# Side-chain changes in a minibinder against a Streptomyces STAS domain-containing protein

The target is a STAS domain-containing protein from Streptomyces.

Target sequence: MVEIRGTIDLSTVPEIQVHTDAATAPHRAEVIVDLRPVQFLDCSALGLLCRARRRAVERDGRLALVCVRPWHLRILEATGLKELFRPLATVEEALKRKH

Starting binder sequence: MRVLSVPIQFENEGRKITFNVGAFDDDENFLVAAQPFGVSEEDVSKKDLEKLLEEIDKRKEIPEKVKEKAKEVVRKLIQ

In silico complex, binder last:
Amino acid sequence: MVEIRGTIDLSTVPEIQVHTDAATAPHRAEVIVDLRPVQFLDCSALGLLCRARRRAVERDGRLALVCVRPWHLRILEATGLKELFRPLATVEEALKRKH
Amino acid sequence: MRVLSVPIQFENEGRKITFNVGAFDDDENFLVAAQPFGVSEEDVSKKDLEKLLEEIDKRKEIPEKVKEKAKEVVRKLIQ
Repeated sequence: MVEIRGTIDLSTVPEIQVHTDAATAPHRAEVIVDLRPVQFLDCSALGLLCRARRRAVERDGRLALVCVRPWHLRILEATGLKELFRPLATVEEALKRKH
Repeated sequence: MRVLSVPIQFENEGRKITFNVGAFDDDENFLVAAQPFGVSEEDVSKKDLEKLLEEIDKRKEIPEKVKEKAKEVVRKLIQ
């Protein structure tokens, strides 16, 4: 599970990417990204999420996204990513979800 | 990989509002988002977003590719 706090922006993405790359490296990795503690989510953060999901899927794993903040959900919908990530309200839901 | 971050500030209905309009462009993704800054997201009105559409067009430093995508995103936020 990858928990991200504070901001995800241009200055923090490289450090966070190290962790998401590591979490998505194993075959069939089950990765949860929890955005609930995140206050600012910009387009570089969206790019990071897309990279992490692609890495997991390429290795027969999955990435689940926990996201409840209304503006973040509106951005995901407006950018066409909501159907891709299908965000969940809690980590508990993410732990139960199967594809 | 190209990253753009442009603060767009304007006054609407007697108050100042700032949006950060950002673009992320790499080999696999072209993503544009707008995020209010310094105000609560729940205080952002439809009229604020309509004004943002106009203000994006005024910013010459924003490439046309990015402007068109940004306006598309903002229109969806209005809907």

All structures and binding outcomes described here are computed predictions rather than measurements.

## Leu4Phe

Put simply, Leu4Phe is predicted to make the binder hold the target more tightly. The starting design cannot be placed reliably on the target, whereas the mutant can, with Phe4 in its first strand just grazing target Cys43. So faint a contact does not explain the gain, and the larger ring may instead help the binder's own packing. This mutant becomes the parent.

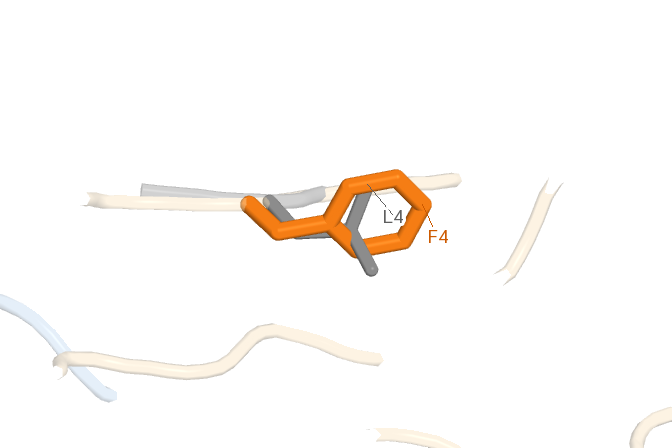
Leu4Phe, with the old side chain in gray and the new in orange; target residues, blue in these close-ups, are too distant to appear here. Here and below, any dashes link polar atoms that lie close in one sampled model; some don't hold up in repeat predictions, and the text doesn't count them.

## Phe19Tyr

Next to the parent, the Phe19Tyr mutant is predicted to bind far worse. Phe19, in the binder's second strand, rests against target Trp71, but with tyrosine the model finds no dependable binding arrangement. The added hydroxyl may be poorly accommodated in nonpolar surroundings. The parent is retained.

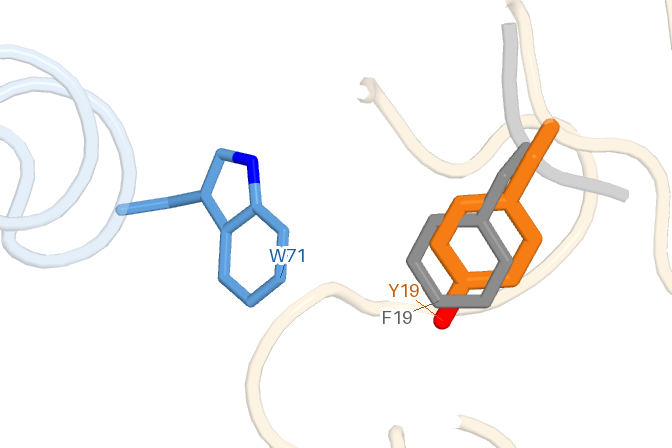
Phe19Tyr beside target Trp71.

## Glu41Gln

What Glu41Gln produces is weaker predicted binding. Glu41, in a binder loop, forms a salt bridge with target Arg69 and lies against target Trp71. Glutamine keeps the Trp71 contact but is neutral, and the loss of the salt bridge is the likely cost. Binder Ala33 also loses contact with target Asp42. Glu41 stays.

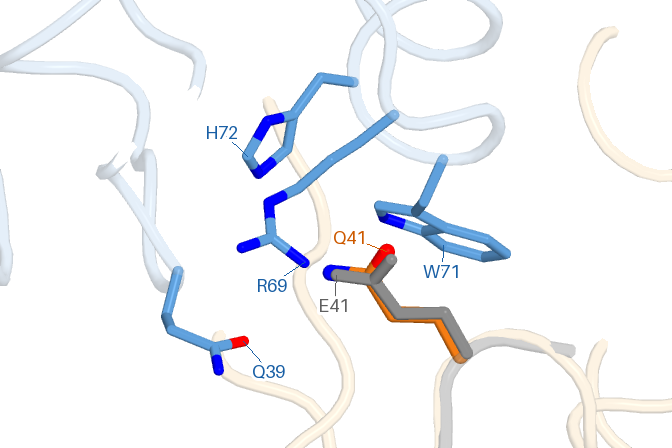
Glu41Gln with target Gln39, Arg69, Trp71 and His72.

## Ala33Asp

Ala33Asp makes the binder stick less tightly in the model. Ala33, in the third strand, sits against target Asp42 and Cys43, and the mutant has no well-defined placement. Aspartate probably needs more room than the methyl group it replaces, and it also brings a negative charge toward that of Asp42. The change is dropped.

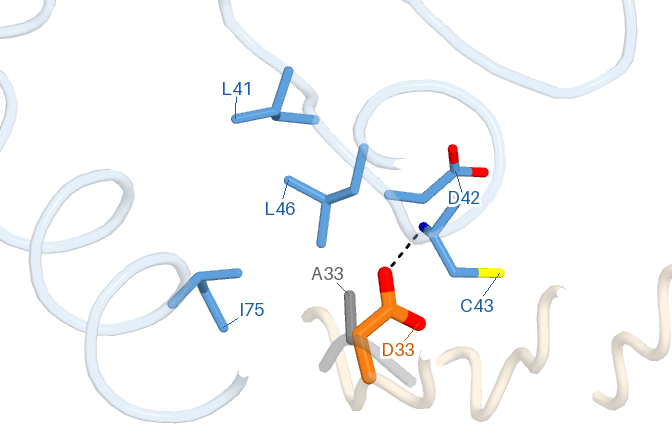
Ala33Asp among target Leu41, Asp42, Cys43, Leu46 and Ile75.

## Lys76Ile

Compared with the parent, the Lys76Ile mutant is expected to bind worse. Lysine and isoleucine both contact target Ala78 from the binder's second helix, so the local contact does not explain the result. Elsewhere, binder Gln35 loses a hydrogen bond to the backbone of target Leu41, which may reflect a small shift of the interface. Lys76 is kept.

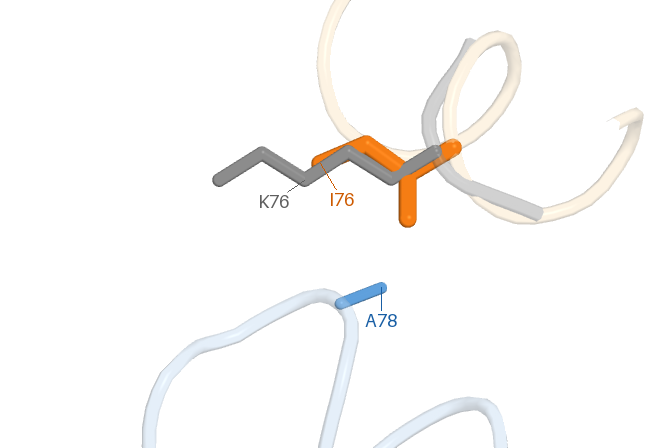
Lys76Ile next to target Ala78.

## Leu77Trp

The computed result of Leu77Trp is weaker binding. Leu77, in the second helix, nestles against target Trp71, Arg74, Ile75 and Ala78, and its backbone forms a hydrogen bond with Arg74. Tryptophan contacts only Trp71 and Arg74, and the hydrogen bond disappears.

Binder Gln35 gains a contact with target Ile75, but binder Glu28 separates from target Arg54, and binder Ala33 from target Asp42 and Cys43. These scattered effects suggest that the bulky indole fits poorly and displaces the binder. The parent stands.

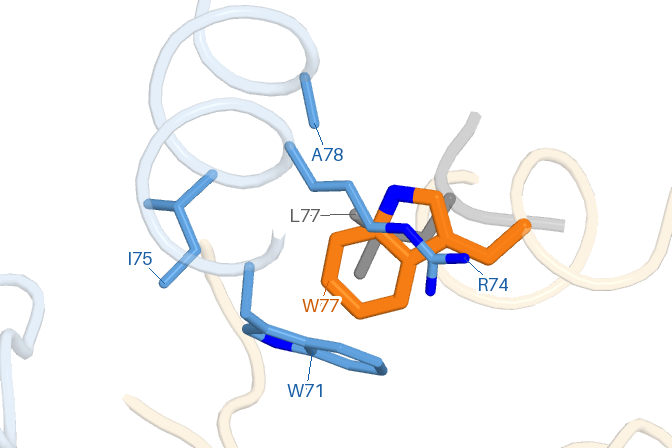
Leu77Trp with target Trp71, Arg74, Ile75 and Ala78.

## Val44Ile

In short, Val44Ile leaves the binder's predicted hold on the target about as it was. Both side chains touch target Trp71 from a binder loop. Isoleucine preserves the branched, nonpolar character of valine, and its extra carbon appears to be tolerated without adding anything useful. The parent keeps Val44.

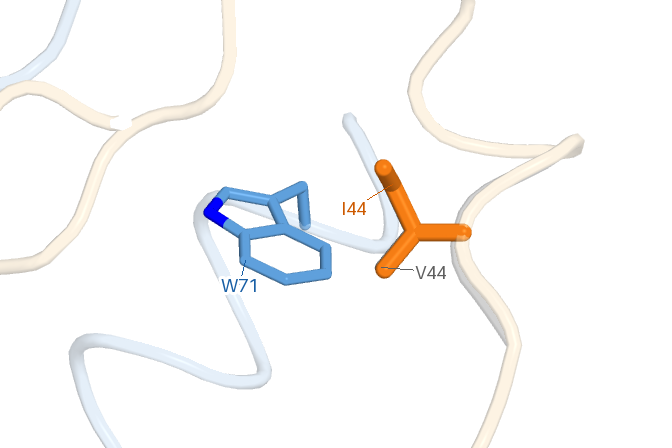
Val44Ile beside target Trp71.

## Pro36Leu

Against the parent, the Pro36Leu mutant shows far worse predicted binding. Pro36, in the third strand, lies against target Trp71, whereas the mutant cannot be positioned with confidence. Proline rings often stack well on aromatic side chains and also restrain the backbone, and leucine may forfeit both advantages. The change is not carried forward.

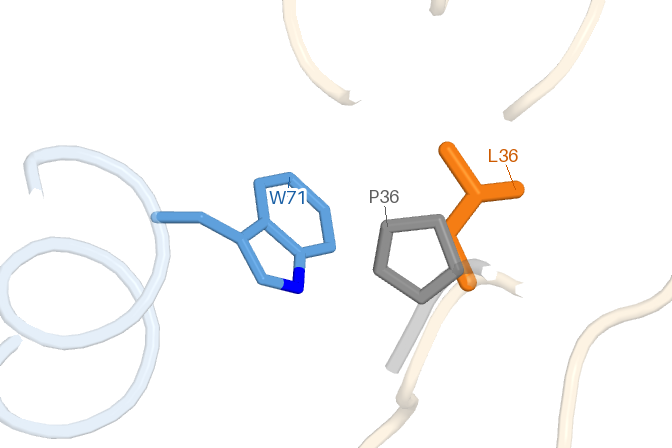
Pro36Leu next to target Trp71.

## Leu77Ile

What Leu77Ile yields in the model is weaker binding. Isoleucine preserves the contact with target Trp71 and the backbone hydrogen bond to target Arg74, but no longer packs against Arg74, Ile75 or Ala78. Binder Gln35 also loses its hydrogen bond to the target Leu41 backbone. Since isoleucine matches leucine in size, this result and that for tryptophan suggest a site sensitive to shape. Leu77 remains.

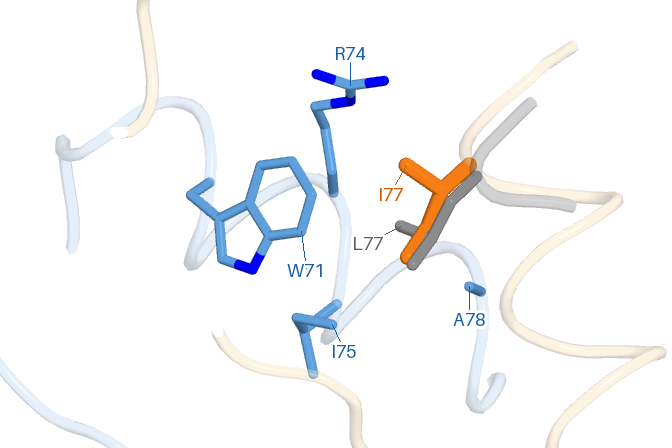
Leu77Ile with target Trp71, Arg74, Ile75 and Ala78.

## Val44Phe

Val44Phe is predicted to make the binder stick far less tightly. The parent's loop residue Val44 touches target Trp71, but phenylalanine leaves the complex without a credible arrangement. Given that isoleucine is tolerated, the space here seems to admit a modest aliphatic side chain but not a rigid aromatic ring. The parent is unchanged.

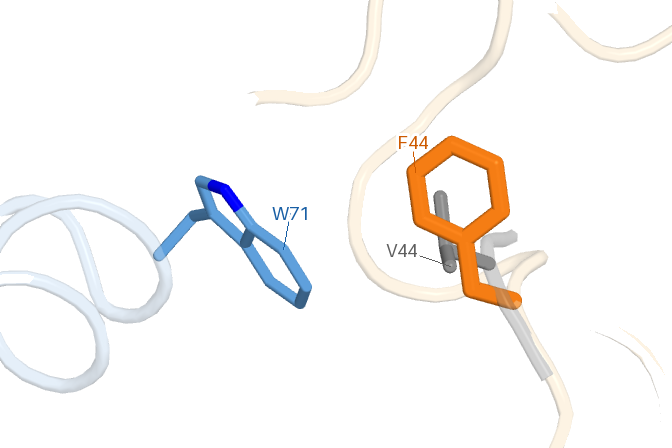
Val44Phe beside target Trp71.

## Ala33Leu

Relative to the parent, the Ala33Leu mutant is computed to bind worse. As with aspartate, the close fit of binder Ala33 against target Asp42 and Cys43 gives way to an uncertain placement. A nonpolar and a charged replacement both weaken predicted binding, so lack of room is the simplest shared explanation. Ala33 is retained.

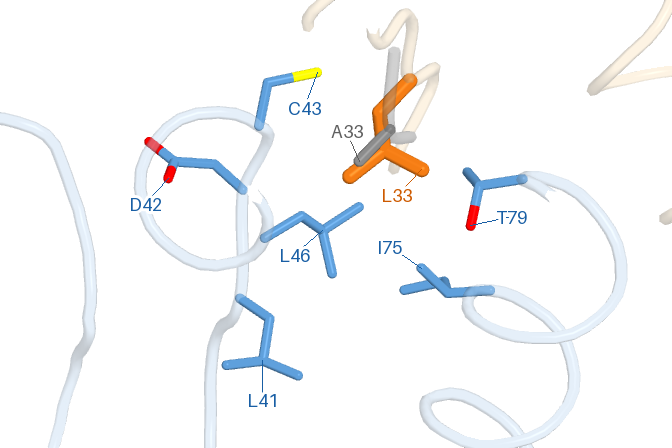
Ala33Leu among target Leu41, Asp42, Cys43, Leu46, Ile75 and Thr79.

## Ala34Gly

The predicted effect of Ala34Gly is weaker binding. This third-strand residue forms a hydrogen bond to target Trp71 through its backbone, and glycine keeps that bond. The neighboring binder residue, Ala33, however, loses contact with target Asp42. Glycine is flexible and a poor strand former, so it may loosen this segment. The change is discarded.

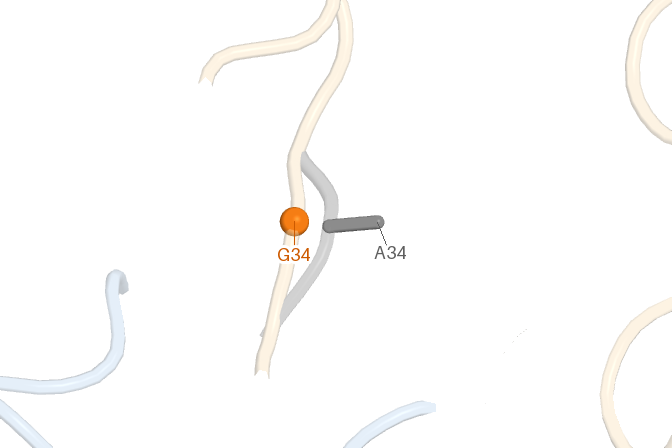
Ala34Gly, with no target residue near enough to be drawn.

## Ala23Val

Put simply, Ala23Val loosens the binder's predicted grip on the target. Ala23, in the second strand, only brushes target Cys43, and valine does the same. The added bulk brings no new interaction, and the contacts do not reveal why the mutant fares worse. The parent is kept.

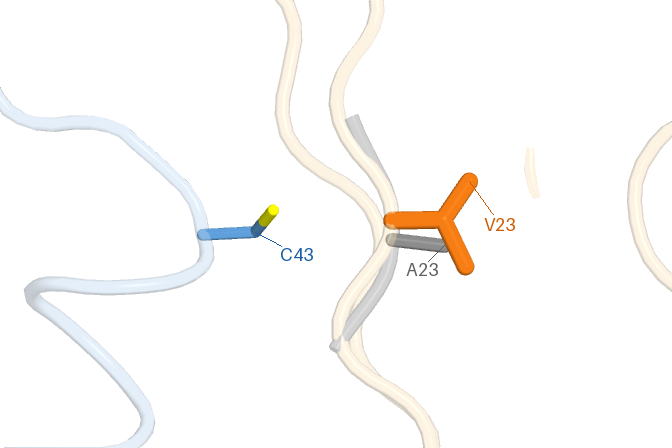
Ala23Val near target Cys43.

## Val73Arg

Next to the parent, the Val73Arg mutant is expected to bind far worse. Val73, in the second helix, has only marginal contact with target Ala78 and Thr79, yet with arginine no reliable complex emerges. A long, charged side chain may crowd these small target residues or disturb the binder's own packing. Val73 stays.

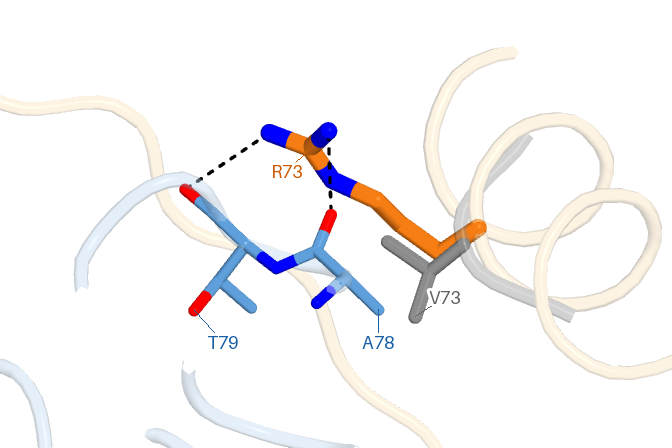
Val73Arg with target Ala78 and Thr79.

## Glu41Asp

What Glu41Asp gives is weaker computed binding. Aspartate retains both the salt bridge with target Arg69 and the contact with target Trp71. Elsewhere, binder Ala33 parts from target Asp42, and binder Gln35 loses its hydrogen bond to the target Leu41 backbone. The shorter side chain may reach Arg69 only by shifting the binder. Taken with the glutamine result, this suggests that both charge and length matter, and Glu41 is kept.

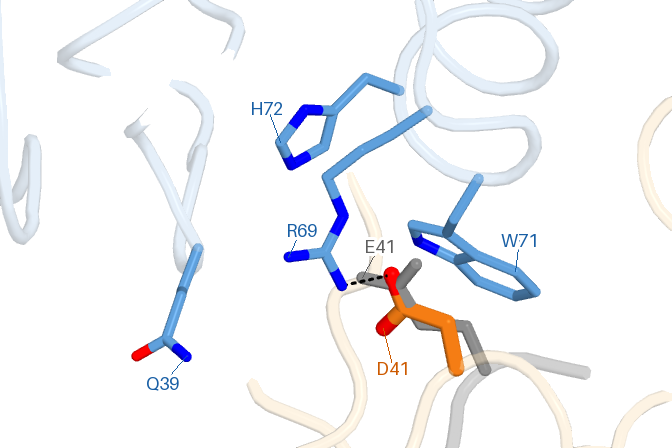
Glu41Asp with target Gln39, Arg69, Trp71 and His72.

## Ala34Ile

Ala34Ile makes the binder stick more tightly in the model. The backbone hydrogen bond to target Trp71 persists and no new contact appears, while binder Phe19 loses its contact with Trp71. The contacts therefore do not account for the gain. Isoleucine favors strand conformations and may stiffen the third strand, a reading consistent with the opposite effect of glycine. The Leu4Phe + Ala34Ile mutant becomes the parent.

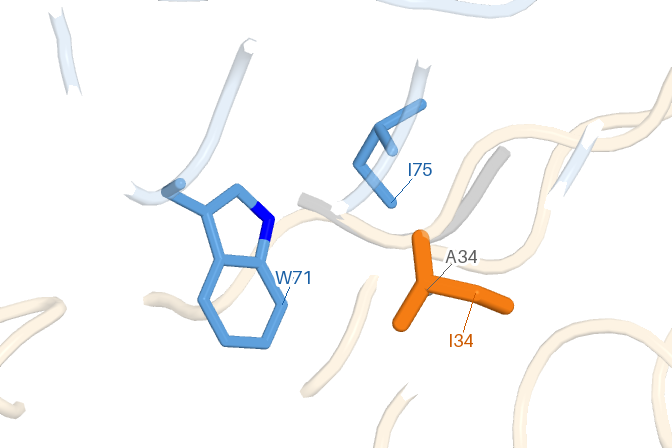
Ala34Ile with target Trp71 and Ile75.

## Ser5Arg

Compared with the parent, the Ser5Arg mutant is predicted to bind far better. Ser5, in the first strand, has no consistent contact with the target. Arginine forms a salt bridge with target Asp42 and a hydrogen bond with target Ser44. Its length and positively charged guanidinium group probably let it engage polar partners beyond the reach of serine. The change is carried forward.

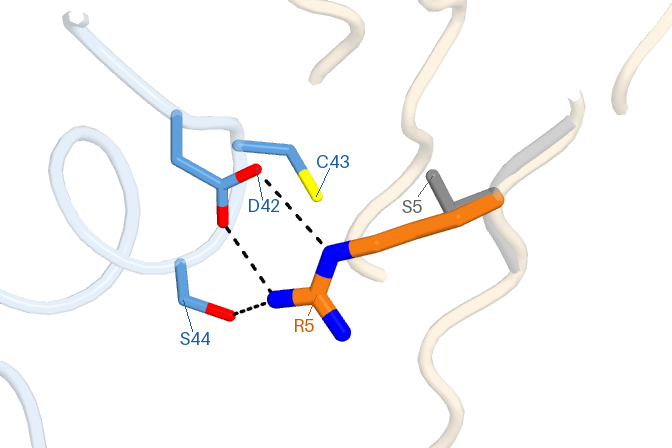
Ser5Arg with target Asp42, Cys43 and Ser44.

## The resulting design

The best design overall is Leu4Phe + Ser5Arg + Ala34Ile. Its predicted binding is far better than that of the starting design, and its interface is modelled with confidence.

Final binder sequence: MRVFRVPIQFENEGRKITFNVGAFDDDENFLVAIQPFGVSEEDVSKKDLEKLLEEIDKRKEIPEKVKEKAKEVVRKLIQ

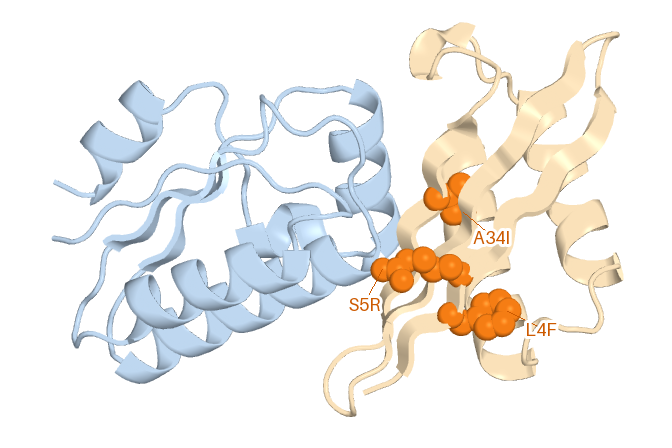
The whole final complex, with the target in pale blue, the binder in pale orange and the side chains that differ from the start as orange spheres.

## What the predictions favor against this target

The predictions favor a close-fitting, largely nonpolar surface around target Trp71 and the helix that carries it. Binder Pro36 and Val44 lie against the indole, and the backbone of binder Ile34 forms a hydrogen bond to it. Binder Leu77 spans target Trp71, Arg74, Ile75 and Ala78, with Lys76 also meeting Ala78. The preferred residues are proline at 36, valine or isoleucine at 44, leucine at 77, lysine at 76 and strand-forming isoleucine at 34. Against target Asp42 and Cys43, binder position 33 appears to need a side chain as small as alanine.

Complementary charges with sufficient reach are also favored: binder Arg5 for target Asp42 and Ser44, and binder Glu41 for target Arg69. Phenylalanine is preferred to leucine at binder position 4, probably for an indirect reason.

Other modelled contacts are untested by substitution. Binder Glu28 forms a salt bridge with target Arg54, and binder Asn29 touches target Cys50. Binder Phe24 covers target Cys43 and Gly47, binder Leu31 meets target Leu46 and Leu81, and binder Gln35 and Phe37 rest on target Phe40.

In the binder, the predictions disfavor added bulk at 23 and 33, aromatic rings at 44 and 77, glycine at 34, and a neutral or shortened side chain at 41. Tyrosine at 19, leucine at 36 and arginine at 73 each carry a large predicted cost. Even a conservative exchange such as Leu77Ile weakens modelled binding, so shape appears to count as much as chemical class.